# Nanobody variants against an anti-sigma factor antagonist

The target is an anti-sigma factor antagonist from Micromonosporaceae: MPDEIVTNLDRDAGTTTVALQGEVDVLTVDQVRVALEEALAVRPREIVVELRDLSFIDSTGLGALIFGFQRARDAGIRFRLAHPSRPVHQILMLSGLLEVVEVTL

The starting nanobody, numbered sequentially along its chain: EVQLVESGGGLVQPGRSLTLSCAASGFTVSIFQMGWYRQAPGKQRELVAAILSSETVYADSVKGRFTISRDNAKNSIYLQMNSLRPEDTALYYCAAFEVSRRIEFYWGQGTQVTVSS

Predicted complex (target, then binder):
Amino acid sequence: MPDEIVTNLDRDAGTTTVALQGEVDVLTVDQVRVALEEALAVRPREIVVELRDLSFIDSTGLGALIFGFQRARDAGIRFRLAHPSRPVHQILMLSGLLEVVEVTL
Amino acid sequence: EVQLVESGGGLVQPGRSLTLSCAASGFTVSIFQMGWYRQAPGKQRELVAAILSSETVYADSVKGRFTISRDNAKNSIYLQMNSLRPEDTALYYCAAFEVSRRIEFYWGQGTQVTVSS
């Protein structure tokens, strides 16, 4: 459905993937926080947030991603963002987060 | 009109501490994302520390030594810098930003921190 922003929480070989789609903002960000909490609870070796289908993210969404990153780092879990769209990548670059959170293009 | 005014920079010896302050006007610091950035001579501007929503994030080079904080009553943010090293020498900028359907980014004028024997 268009309003469902988490399409998948997948576990494979020590990697847990949280796939986001559509738009993350104040109305939808709780879905992202819940998915990240569930991914952390698995205690995988790595969490990947797949951004390929994410068209928009606001400051609330950035906060949720940093929440996941900080909790993963504290638990010794590798955390990376994968395949951000050009607009999302620009937001990450301007905020300086590309230098802090691992991002795969 | 949004304004950010940094203060607290100076010349200090390695191992000492400084506190940077950033006074904001024209907006409320509690509703914007706020951060400290720095630019050393010949280098690109880089993130030092930020408050994003309710989370704080630090560059690896400063984690454990620097602390960002926000005081909503004074409409200000601070950067406590401990155990300063020569490589921390830079022009330090306060920034405020909000990401919505458009990106708003505001910068202060910068305050110089020089760490030298």

However plausible they look, all the structures and binding effects here are computed predictions, not measurements.

1. What does R101G do in the binder's CDR3 loop? It is predicted to diminish binding greatly, so the start remains the working design. The arginine forms a salt bridge with target E23 and rests against target F56, while the glycine variant cannot be placed reliably on the target. Losing those contacts and loosening the backbone may be more than this particular sequence can absorb.

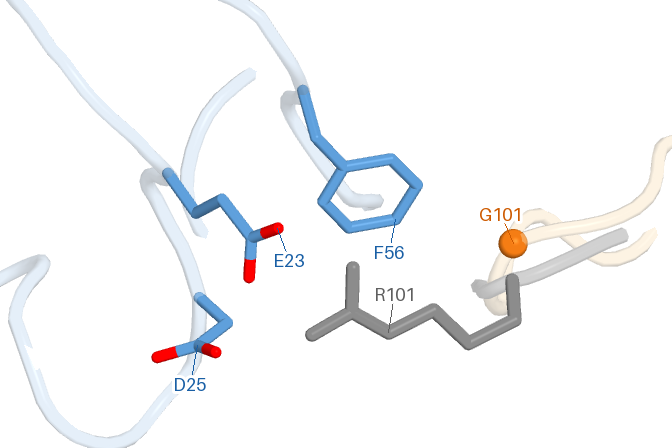
R101G, with the old side chain in gray, the new residue in orange and target E23, D25 and F56 in blue. Only one of the repeated predictions is pictured each time, with dashes for its possible hydrogen bonds; some don't hold up in repeat predictions, and the text doesn't count them.

2. How does Q33N, a shorter amide in CDR1, fare? It is expected to enhance affinity and joins the working design. Asparagine keeps glutamine's hydrogen bond to target S59 without pressing against that residue. Binder V99 gains contact with target L62 and binder I103 with target S95, while binder L52 leaves target I66 and binder F97 leaves S95. The shorter link may let CDR3 settle more comfortably.

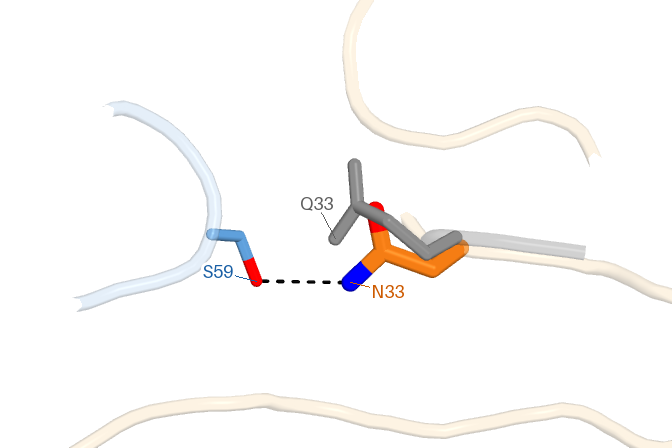
Q33N beside target S59.

3. What happens when F105I replaces an aromatic ring late in CDR3? The design is far inferior by the score, and F105 stays. Both side chains lie against target L94. Elsewhere, binder V99 stops packing against target S59, and binder F97 replaces I103 against target S95. A broad ring may cover L94 better than a branched chain does, though the contacts hardly explain so large a drop.

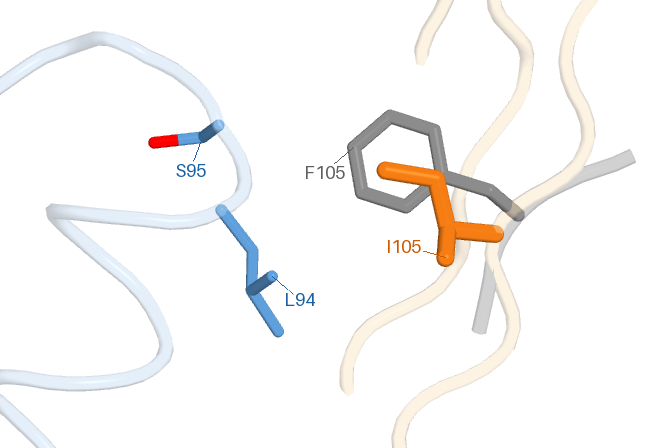
F105I with target L94 and S95.

4. What comes of adding one carbon in CDR2 with V57I? The nanobody is predicted to bind more weakly, so the change is dropped. Valine sits against target I66, L97 and V100, and isoleucine adds target F69. Binder L47 gains a backbone hydrogen bond to target E99, but binder I103 loses target S95. Valine may already fill this hydrophobic patch, with extra bulk shifting the fit elsewhere.

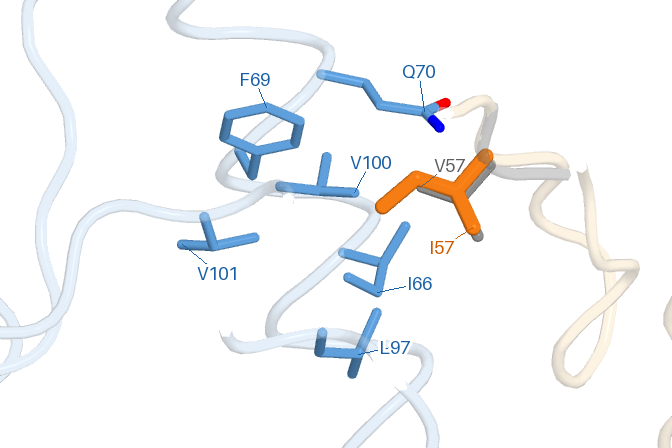
V57I among target I66, F69, L97 and V100.

5. How does CDR3 respond to V99L? The change is expected to reduce affinity and is set aside. Valine nestles among target D58, S59, L62 and I91 while its backbone hydrogen-bonds to S59. Leucine keeps I91 and the bond between backbones, and reaches target S95, but gives up the rest. The compact valine seems better shaped for a spot where the two chains run so close.

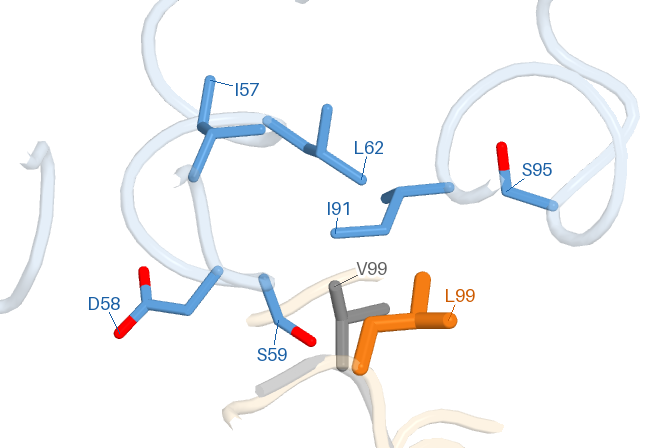
V99L amid target D58, S59, L62, I91 and S95.

6. And what about leucine in CDR2, with V57L? This design is inferior by the score, so valine remains. Like isoleucine, leucine adds target F69 to the existing contacts. Around it, binder L52 moves from target L97 to L62 and I66, and binder Y37 loses its packing against target S95. Two larger side chains have now lost, which suggests that room here is limited.

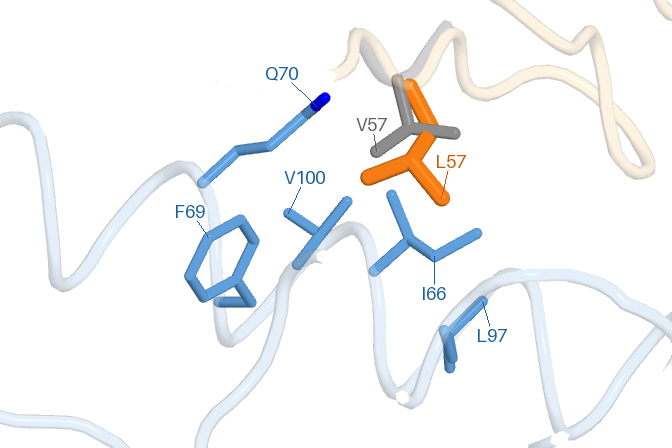
V57L among target I66, F69, L97 and V100.

7. What follows from pairing N33S in CDR1 with T56I in CDR2? Together they are predicted to diminish binding, and neither is kept. Serine only grazes target S59, where asparagine makes a hydrogen bond, and binder V99 loses packing against target S59 and L62. Binder position 56 holds its backbone bond to target Q70 either way. Serine's short reach is the likelier cause, but the pair leaves that unproven.

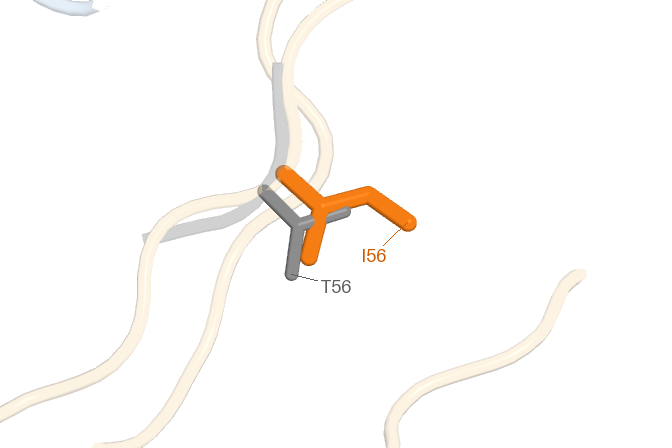
T56I, with no target residue near enough to be drawn.

8. What is the effect of a ring in CDR2, with L52F? The design is predicted to bind more tightly and becomes the working design. Leucine touches target L97, whereas phenylalanine spans target L62, I66, S95 and L97. Binder S100 also meets target F56, although binder V99 loses its backbone hydrogen bonds to target S59. Covering more of this largely hydrophobic helical surface apparently outweighs that loss.

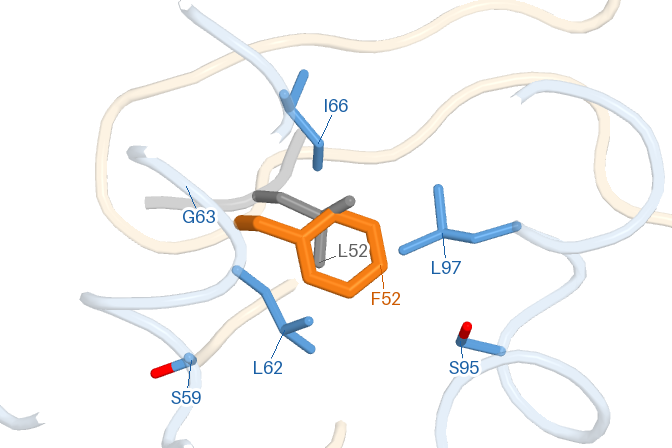
L52F facing target L62, I66, S95 and L97.

9. How do S53R and A59L, both in CDR2, perform together? They are expected to reduce affinity and are not carried forward. Arginine leans on target S59, which serine only skims, and binder position 59 trades a faint contact with target V100 for one with target E99. Binder E98 and V99 even gain hydrogen bonds to S59, so the contacts do not explain the result.

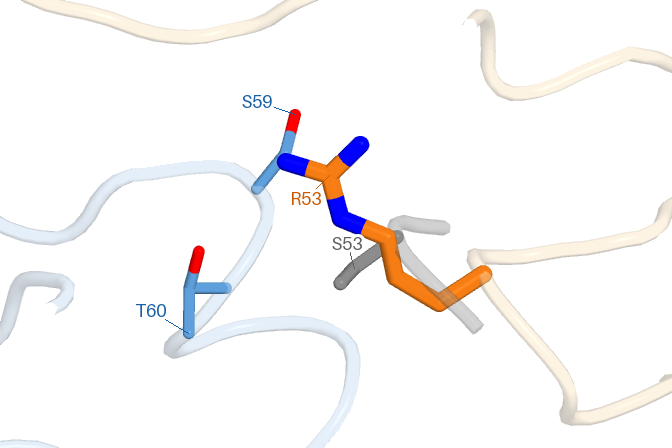
S53R next to target S59 and T60.

10. Does I103M in CDR3 make a difference? It is predicted to diminish binding, and isoleucine stays. Both residues contact target I91, L94 and S95, and the only contact lost is between binder S100 and target F56. Methionine is more flexible, so it may pay more to hold still against the same stretch of helix.

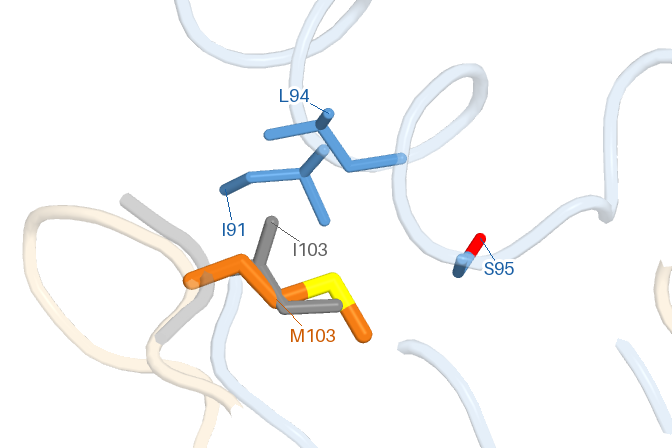
I103M against target I91, L94 and S95.

11. What does a negative charge in CDR1, from N33E, bring? The variant is predicted to bind more weakly, leaving N33 in place. Glutamate touches target S59 but lacks asparagine's hydrogen bond, and binder S100 parts from target F56. As with glutamine, the side chain may be longer than ideal, and a charge is costly to draw out of water without a partner.

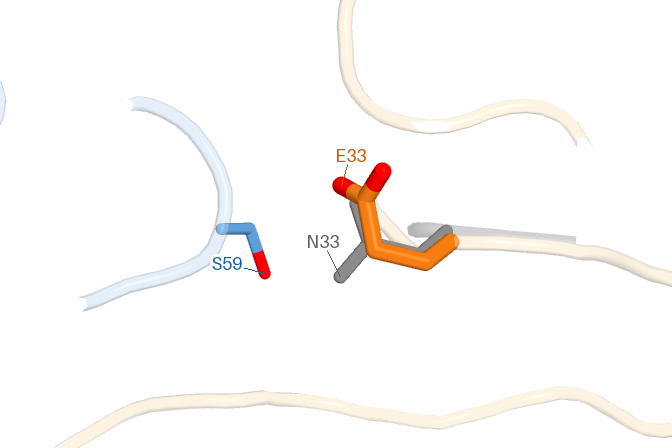
N33E beside target S59.

12. Where do F52T and A59L take CDR2? The pair is expected to reduce affinity sharply and is discarded. No dependable bound arrangement emerges, so there are no new contacts to read. Small, polar threonine probably cannot replace the ring against target L62, I66, S95 and L97. A59L, which replaces an alanine at the fringe of target V100, also appears in the milder loss of design 9 and may contribute.

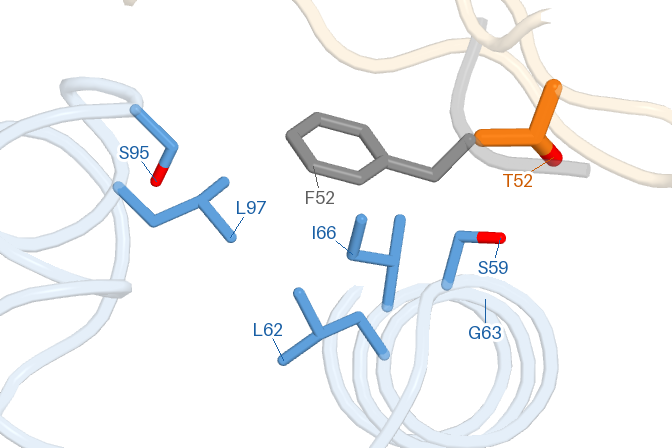
F52T laid onto the earlier design's pose, near target L62, I66, S95 and L97.

13. What results from combining F52I in CDR2 with R101G in CDR3? This design is superior by the score, and both changes enter the working design. Isoleucine keeps target L62 and I66 while releasing S95 and L97. Glycine exchanges arginine's contact with target F56 for a hydrogen bond between its backbone and that of target I57. Binder V99 regains its backbone bonds to target S59, and binder E98 bonds to S59 too. Neither change can take the credit alone, but the contrast with design 1 shows that context matters. By now the arginine has no salt bridge to target E23, so it may be cheaper to lose.

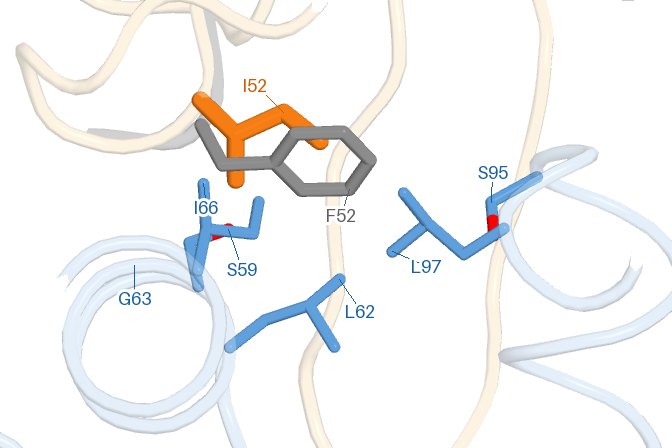
F52I facing target L62, I66, S95 and L97.

14. Does removing a CDR3 charge with R102M matter? The design is about level by the score, and the working design stands. Arginine and methionine each only brush target I91, which suggests that this side chain contributes little to the interface.

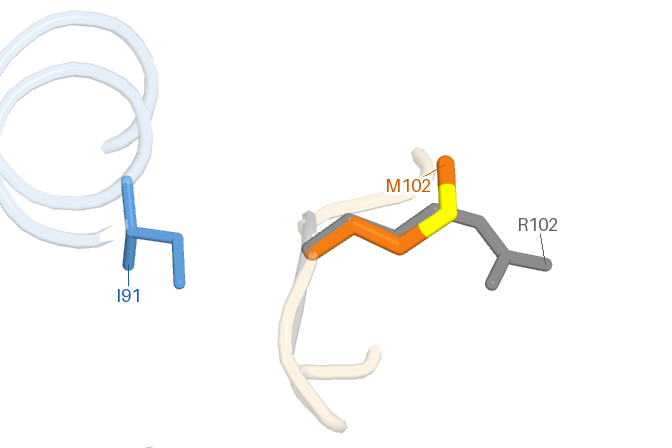
R102M near target I91.

15. What if R102K keeps that charge on a different side chain? Predicted binding is essentially unchanged, so arginine is retained. Lysine makes the same glancing contact with target I91. Binder E98 loses its hydrogen bond to target S59 at no evident cost, hinting that this bond is dispensable.

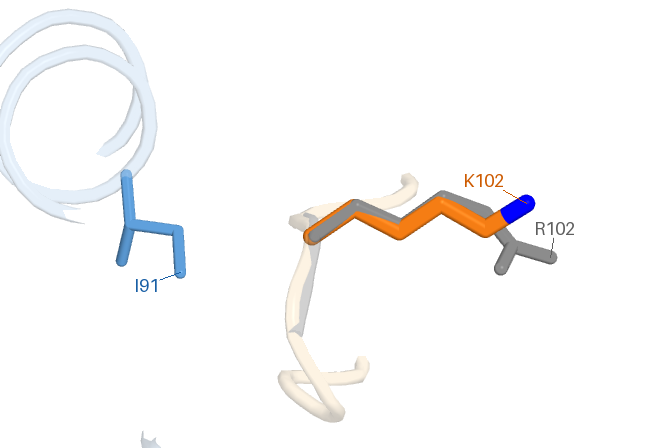
R102K near target I91.

16. How do I52L in CDR2 and V99I in CDR3 work as a pair? The nanobody is predicted to bind more weakly, and both changes are dropped. Binder I99 preserves valine's contacts, but L52 exchanges target L62 and I66 for L97. Binder E55 also loses a salt bridge to target R33, and binder V57 loses target I66. This points toward a poorer CDR2 fit, though the added bulk at position 99 may share the blame.

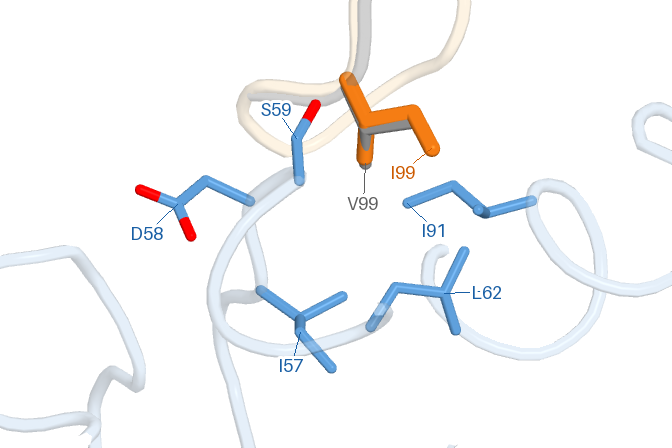
V99I amid target D58, S59, L62 and I91.

17. What do the neighboring CDR3 changes S100V and G101L do? They are predicted to diminish binding and are not adopted. Both new side chains scarcely reach target F56, and glycine's backbone bond to target I57 disappears. Binder V99 also loses its bond to the backbone of target S59. Glycine may permit a loop shape that leucine resists, although valine's part cannot be separated out.

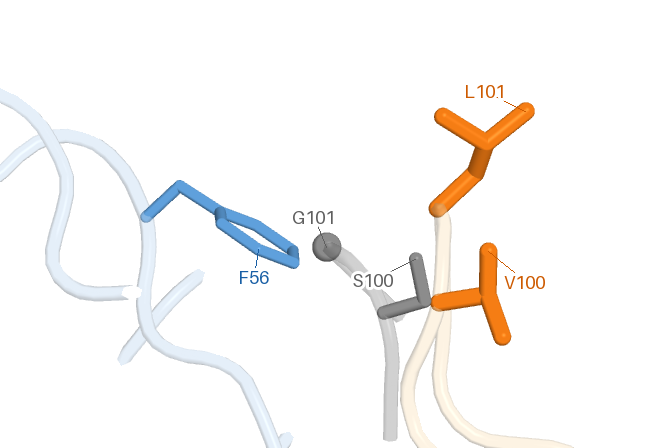
S100V and G101L near target F56, with the old binder laid onto the new pose.

18. How does a large ring in CDR3, from S100W, compare? Affinity is expected to stay about the same, so serine remains. Tryptophan lies against target F56 and D58, which serine only approaches. Meanwhile, binder V57 shifts from target I66 to V100, and binder E98 loses its bond to target S59. The gains and losses may cancel, or the added contact may simply be worth little.

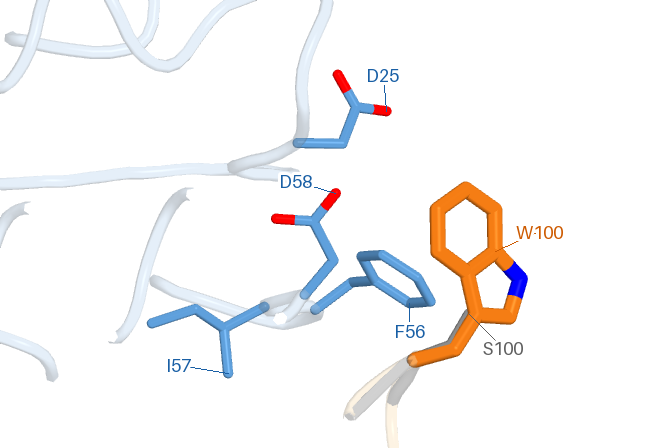
S100W with target D25, F56, I57 and D58.

The best design overall is design 13, which differs from the start by Q33N, L52I and R101G. It is predicted to bind far more tightly than the start, and its interface is modelled with confidence.

Its sequence is: EVQLVESGGGLVQPGRSLTLSCAASGFTVSIFNMGWYRQAPGKQRELVAAIISSETVYADSVKGRFTISRDNAKNSIYLQMNSLRPEDTALYYCAAFEVSGRIEFYWGQGTQVTVSS

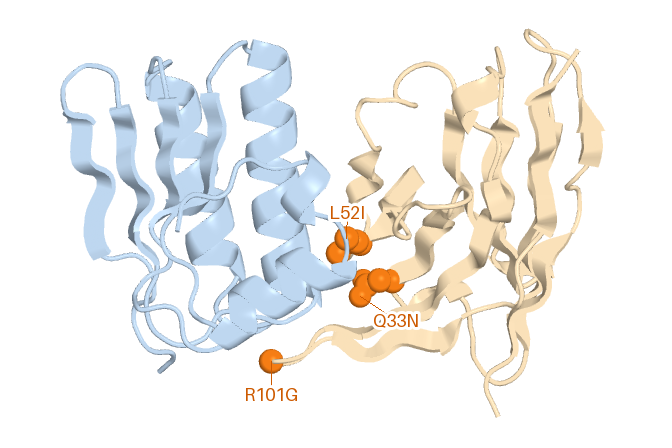
The final complex, with the target in pale blue, the binder in pale orange and the changes Q33N, L52I and R101G as orange spheres.

What does this target want from a binder? The predictions favor close hydrogen bonding around target I57 and S59. The binder supplies it with a short amide at 33, a compact valine at 99 and, in the final context, glycine at 101. On the target's helices, they favor well-fitted hydrophobic side chains: binder isoleucine or phenylalanine at 52 against target L62 and I66, binder V57 against target I66 and L97, and binder I103 and F105 around target L94. The final model also has binder Y37 hydrogen-bonded to the backbone of target S95 and binder E55 paired with target R33, though no design changes either.

The predictions argue against extra bulk at binder positions 57 and 99, glutamate at 33, methionine at 103 and especially isoleucine in place of the ring at 105. A small polar residue at 52 is probably also best avoided. Binder positions 100 and 102 look more forgiving, and added contacts alone do not guarantee tighter predicted binding.